# Shaping a nanobody against an excisionase-family protein

The target is a DNA-binding-domain protein of the excisionase family, from Eubacteriales. The site spans helices and loops, with a mix of hydrophobic, polar and charged side chains.

Target sequence: MEAMAMKAPEGVFRDYPDVVSVDELCRMLNISTATAYRLLKEQKIDSLRIGHVYKIPKLYVMKYLHLVS

Starting nanobody: EVQLVESGGRLVRTGGSLRLSCAASGFTTNSVIIGWFRQAPGKEREVVAAIDWRSGNAWHADFVKGRFTISRDNAKNTVYLQMNSLKPEDTAVYYCAAIELGSSRSGRPYTYWGQGTQVTVSS

Modelled complex:
Amino acid sequence: MEAMAMKAPEGVFRDYPDVVSVDELCRMLNISTATAYRLLKEQKIDSLRIGHVYKIPKLYVMKYLHLVS
Amino acid sequence: EVQLVESGGRLVRTGGSLRLSCAASGFTTNSVIIGWFRQAPGKEREVVAAIDWRSGNAWHADFVKGRFTISRDNAKNTVYLQMNSLKPEDTAVYYCAAIELGSSRSGRPYTYWGQGTQVTVSS
């Protein structure tokens, strides 16, 4: 069976960009904004902070959920 | 109470096919990710496939890509793993697991596990 005859598996979160905002993080995890900021401030979820804005790589969210190694 | 019950594991020959079922109940939201994991003797448990209950979006690990397909049946609250082109190295206990998102004040997801179902692939 040829690999291109089968769809590559799409990510559970393929509808989200590779780097998500705090709002997107809240929707992904079904959590409040307050909870999201607490997780980021406590570094429970790795992120990049550019000025006053958090940028969260989707991969780090998936690691937090134990969906990737 | 959340319950996950796997079924369908059995002995099959190399090249055969098998469908596993995971009947799920007791969730308080539809914000649930359900996955299949496997553990072969002497190896660590590894994720095989996952599906987001809300969207139906699915993901498969590279080592099963093209051979295994996760799917859901909302009417039956059941998640399936269709396993084709089975190899002896697919021999393992297969577990259904669910992550209920937003169920904890801490934001940390809670994971529920089934008892597992044995799949054995003979030469």

All structures and changes in binding described here are computed estimates, not measurements. Residues are numbered sequentially along each chain rather than by an antibody scheme. Each mutant is compared with the parent sequence, the best design so far.

## CDR2 and its CDR1 neighbours

The first replacement, Ala58Thr, is in the binder's CDR2. The starting nanobody has no reliable pose, so Ala58 has no assignable contacts. Predicted binding is essentially unchanged, the pose remains uncertain, and the parent sequence stays.

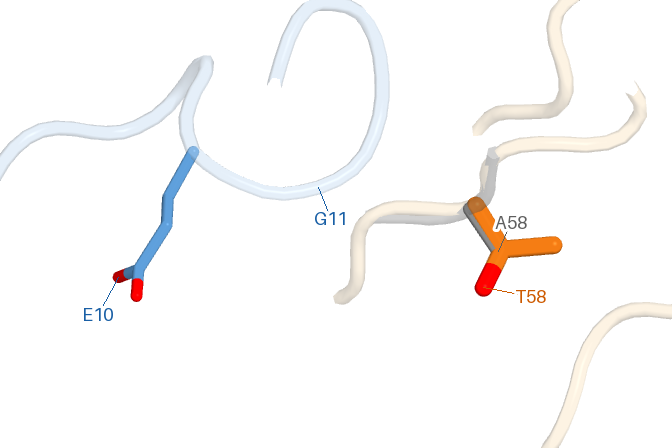
Ala58Thr near target Glu10 and Gly11, with the old side chain gray, the new one orange and target residues blue. Throughout, dashed lines are the polar contacts of just the one model drawn; the text follows the consensus of the predictions, so the two can differ.

The next mutant pairs Ala58Thr with neighbouring Trp59Val, again without known starting contacts. It ranks far higher and becomes the parent sequence. Thr58 forms a backbone-to-backbone hydrogen bond with target Gly11, while Val59 rests against target Gly11, Val12 and Met62. Since Ala58Thr alone is neutral, the smaller residue at 59 appears decisive, though threonine may assist.

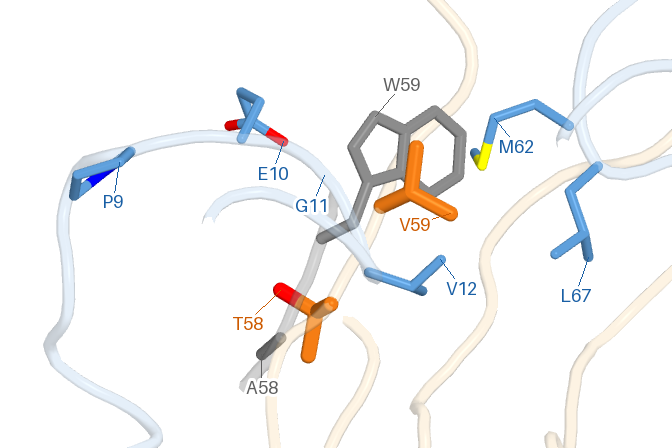
Trp59Val and Ala58Thr beside target Gly11, Val12 and Met62.

Ile33Leu alters a CDR1 contact with target Leu67, and its partner Ser55Tyr enlarges a CDR2 residue that grazes target Val12. Predicted binding is much weaker. Leu33 still meets Leu67, but Tyr55 finds no stable contact, and binder Arg54 loses its hydrogen bonds to the backbone of target Arg27 and Met28. That loss may outweigh new packing elsewhere, and either replacement could be responsible.

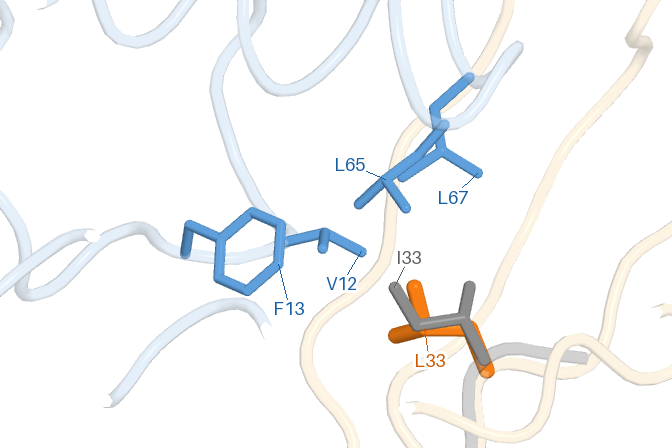
Ile33Leu among target Val12, Phe13, Leu65 and Leu67.

Arg54Ser replaces that hydrogen-bonding arginine, while Val59Trp changes the contact with target Gly11, Val12 and Met62. Together they are predicted to impair binding severely. No dependable pose remains, perhaps because serine is too short, tryptophan too bulky, or both.

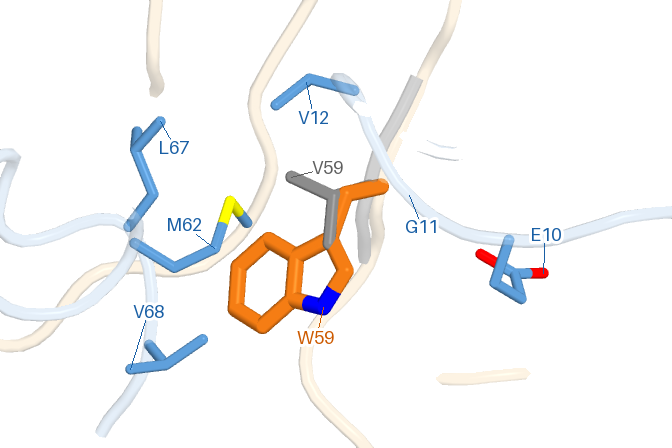
Val59Trp, overlaid on the earlier pose, near target Gly11, Val12 and Met62.

Val59Trp is then combined with Ile34Val, at a CDR1 position with no consistent target contact. This mutant ranks lower. Trp59 lies against target Ala8, Pro9 and Gly11 and hydrogen-bonds to the Ala8 backbone, while binder framework residue Val47 loses target Leu67 and Val68. The large ring may shift the interface, although its effect is not isolated.

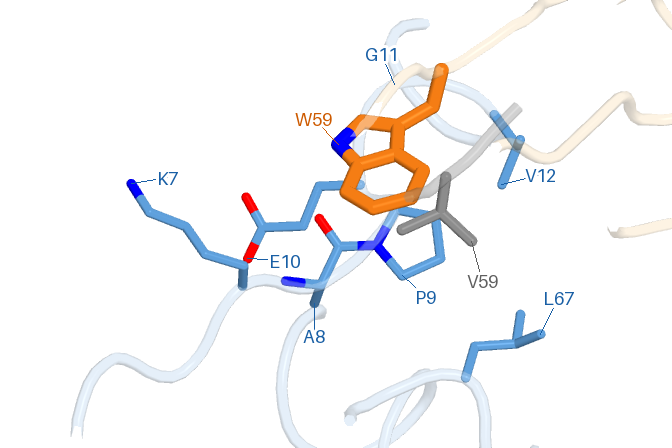
Val59Trp beside target Ala8, Pro9 and Gly11.

In CDR1, Ser31Asn replaces a serine that both touches and hydrogen-bonds to target Asn30. Predicted binding is improved, and the replacement is carried forward. Asn31 keeps the packing without the hydrogen bond, so the contacts do not explain the gain.

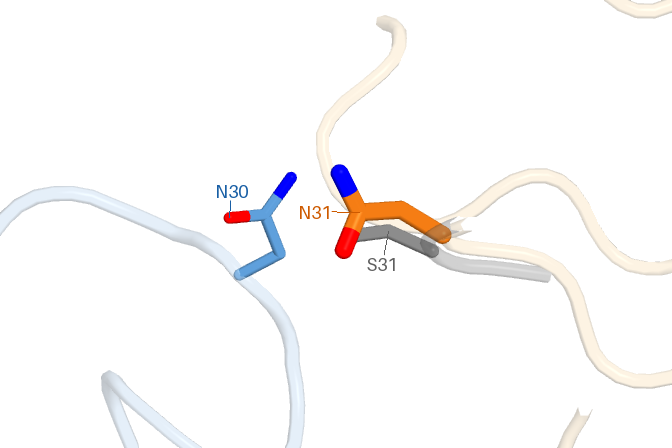
Ser31Asn next to target Asn30.

## Across CDR2 and CDR3

Val59Tyr changes a residue now resting on target Val12. It comes with Leu101Val in CDR3, where leucine brushes target Met28, Leu29, Asn30 and Leu65. Predicted binding is greatly reduced, with no trustworthy pose. Aromatic bulk at 59 or shorter reach at 101 could be the cause.

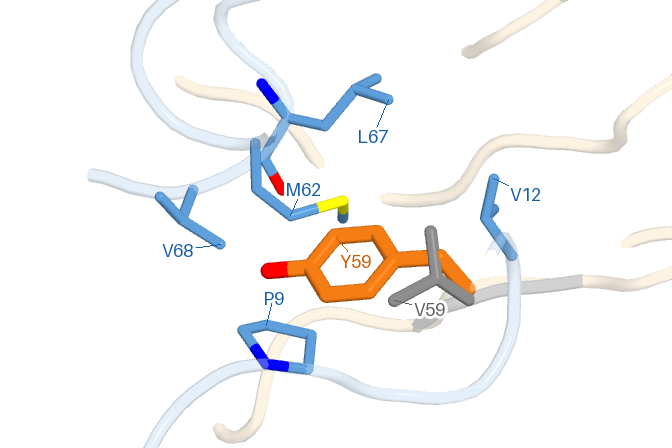
Val59Tyr, overlaid on the earlier pose, near target Val12, Met62 and Leu67.

Thr58Tyr alters a residue whose backbone now hydrogen-bonds to that of target Val12. The mutant ranks far lower and cannot be placed reliably. Even a backbone contact needs room for the side chain, and tyrosine may not fit.

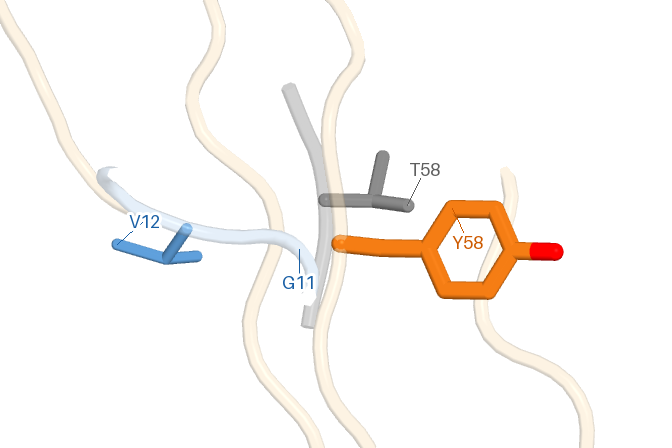
Thr58Tyr beside target Gly11 and Val12.

Asp52Lys reverses a CDR2 charge in light contact with target Val12 and Phe13. It is predicted to be strongly deleterious, leaving the pose unresolved. A long, positive side chain may suit neither these hydrophobic neighbours nor the shape of its own loop.

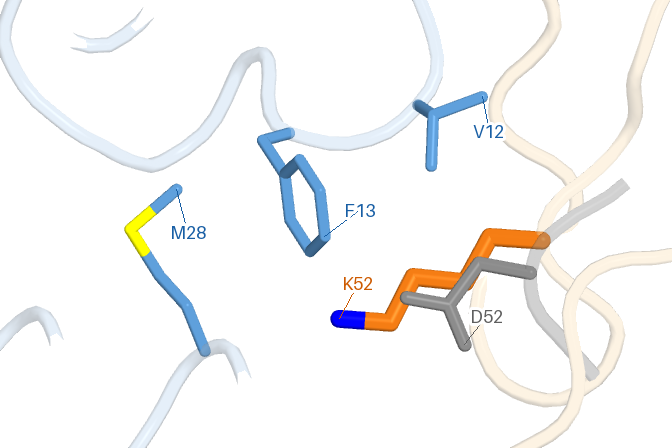
Asp52Lys near target Val12, Phe13 and Met28.

In CDR3, Arg108Trp removes a positive charge lying close to another, target Lys44. Predicted binding is weaker. Trp108 only skims target Leu39 and Tyr64, and the backbone of binder residues 105 to 107 loses hydrogen bonds to target Arg38 and Tyr64. Relieving the repulsion apparently does not compensate for disturbing the loop.

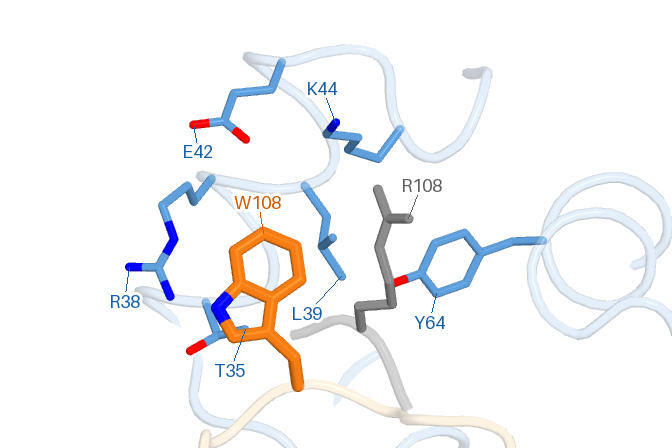
Arg108Trp among target Arg38, Leu39, Lys44 and Tyr64.

Val59Leu lengthens the CDR2 side chain that sits on target Val12. It is predicted to improve binding and joins the parent sequence. Leu59 reaches target Gly11 and Leu67. Target Val12 loses its backbone bond with binder Thr58 but gains a hydrogen bond from binder Asn57 and packing from binder Asp52. Leucine seems to offer reach without aromatic bulk.

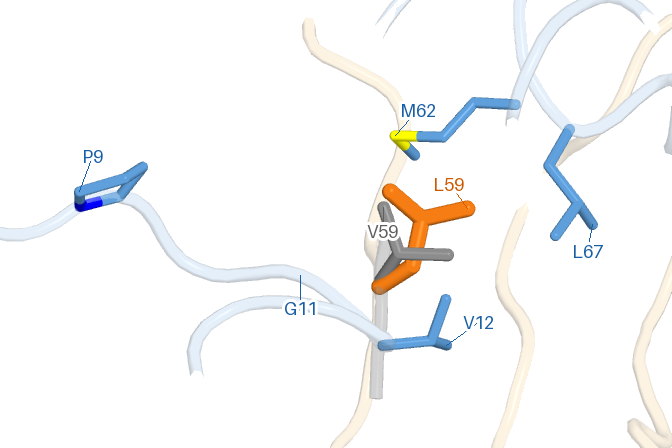
Val59Leu beside target Gly11, Val12 and Leu67.

Leu101Asn puts a polar amide where leucine now nestles against target Leu29 and Leu65. Predicted binding is sharply reduced, and no clear pose emerges. Asparagine is probably a poor partner for these two oily side chains.

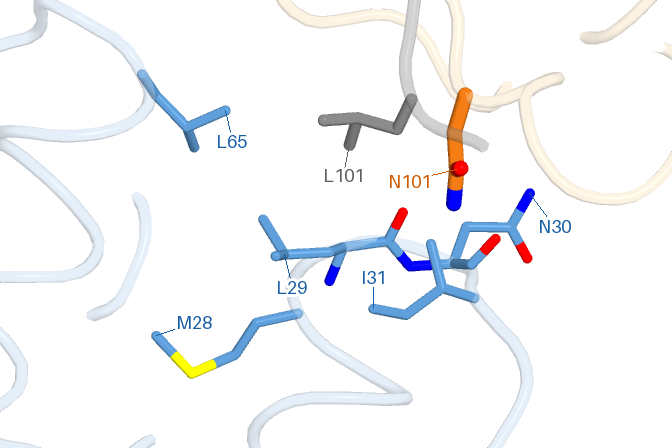
Leu101Asn, overlaid on the earlier pose, near target Leu29 and Leu65.

Asn57Arg replaces a CDR2 residue that touches target Val12 and Arg14 and hydrogen-bonds to target Asp15 and the Val12 backbone. This mutant ranks far lower, without a credible pose. Arginine is likely too long to reproduce those bonds and may repel Arg14.

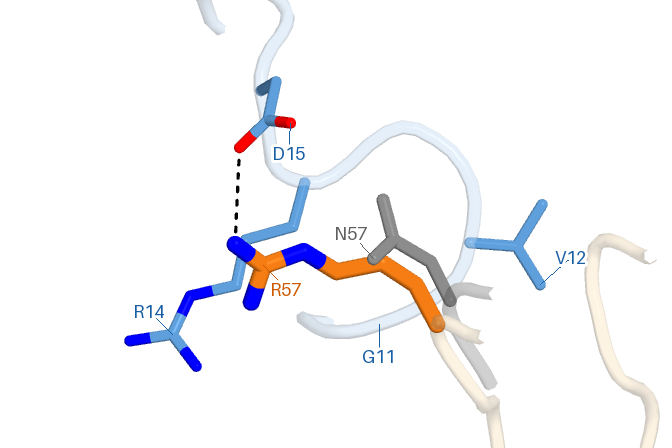
Asn57Arg near target Val12, Arg14 and Asp15.

Leu101Trp enlarges the CDR3 residue facing target Leu29 and Leu65. Predicted binding is much weaker. Trp101 keeps both contacts and adds a hydrogen bond to the Leu29 backbone, but binder Val47 loses target Leu67 and Val68, and binder Leu59 loses target Gly11. Accommodating the ring apparently costs packing elsewhere.

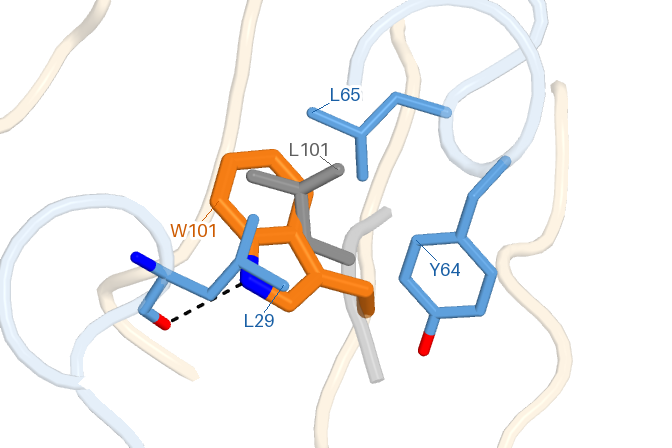
Leu101Trp near target Leu29, Tyr64 and Leu65, with the old binder overlaid on the new pose.

Arg108Glu reverses the charge of a residue that, in this parent sequence, only grazes target Tyr64. The replacement is predicted to be beneficial and is kept. Glu108 forms salt bridges with target Arg38 and Lys44 and leans on target Leu39. These gains plausibly outweigh the nearby negative charge of target Glu42 and a lost bond between binder Gly107 and Tyr64.

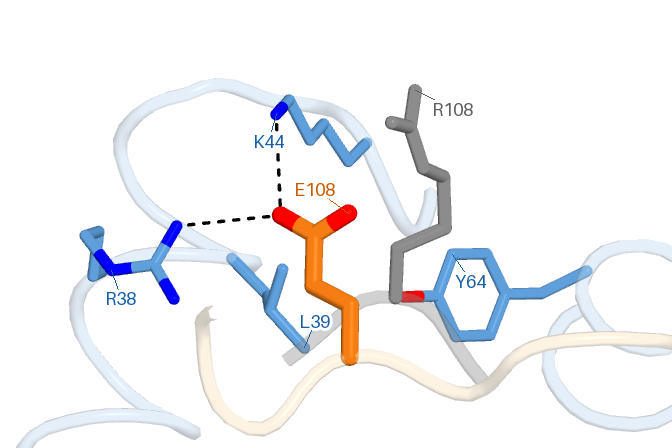
Arg108Glu among target Arg38, Leu39, Lys44 and Tyr64.

## CDR1 together with position 59

Ile33Leu and Leu59Tyr change two binder residues that both contact target Leu67. The pair ranks far lower. Tyr59 meets target Pro9, Val12 and Met62 and hydrogen-bonds to the Leu67 backbone, but Leu33 makes only glancing contacts. Binder Ile99 and Val47 also lose target Leu67 and Val68, respectively. Looser hydrophobic packing is a likely cause, though neither replacement can be singled out.

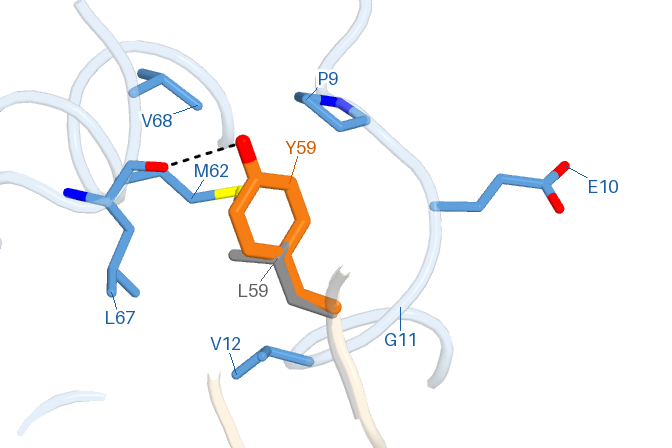
Leu59Tyr beside target Pro9, Val12, Met62 and Leu67.

Asn31Ser and Leu59Trp restore two starting residues at positions touching target Asn30 and Leu67, respectively. Predicted binding is greatly reduced. Ser31 regains its hydrogen bond to Asn30, while Trp59 lies on target Gly11 and Val12 instead of Leu67. Given the earlier results at these positions, both reversions may contribute.

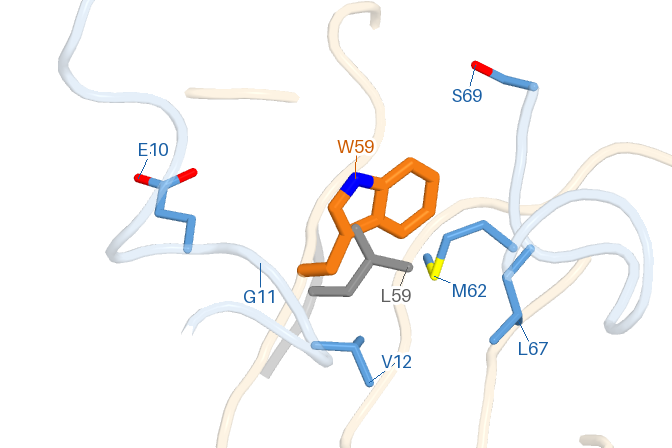
Leu59Trp near target Gly11, Val12 and Leu67.

## What this target wants

The best design carries Ser31Asn, Ala58Thr, Trp59Leu and Arg108Glu. It ranks far above the start and has a confidently predicted interface.

Final sequence: EVQLVESGGRLVRTGGSLRLSCAASGFTTNNVIIGWFRQAPGKEREVVAAIDWRSGNTLHADFVKGRFTISRDNAKNTVYLQMNSLKPEDTAVYYCAAIELGSSRSGEPYTYWGQGTQVTVSS

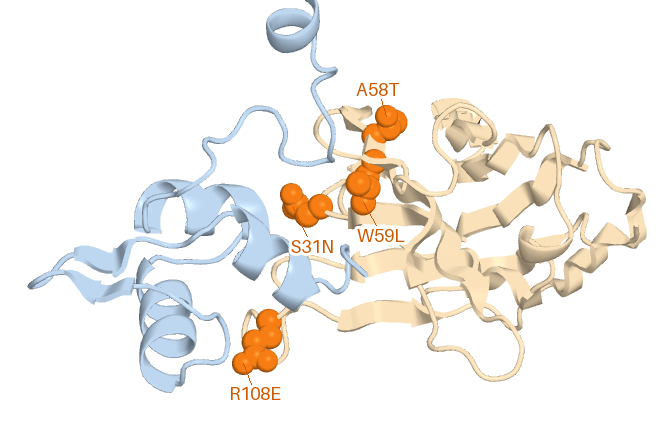
The final complex, with the target pale blue, the binder pale orange and side chains that differ from the start as orange spheres.

The predictions favor medium-sized aliphatic side chains against the target's leucines. Binder Ile33, Val47, Leu59 and Ile99 gather around target Leu67, while binder Leu101 covers target Leu29.

Around this packing, they favor specific polar partners. Binder Arg54 bonds to the backbone of target Arg27 and Met28, Asn57 to target Arg14 and Asp15, and the Thr58 backbone to target Gly11. Glutamate at binder position 108 complements target Arg38 and Lys44, and asparagine is preferred to serine at 31, for unclear reasons.

The predictions disfavor positive charges at binder positions 52 and 57, a polar amide at 101, and large aromatics at 58, 59, 101 and 108, though the evidence at 59 comes from paired replacements. A bigger side chain can add contacts of its own while costing the rest of the interface more than it gains.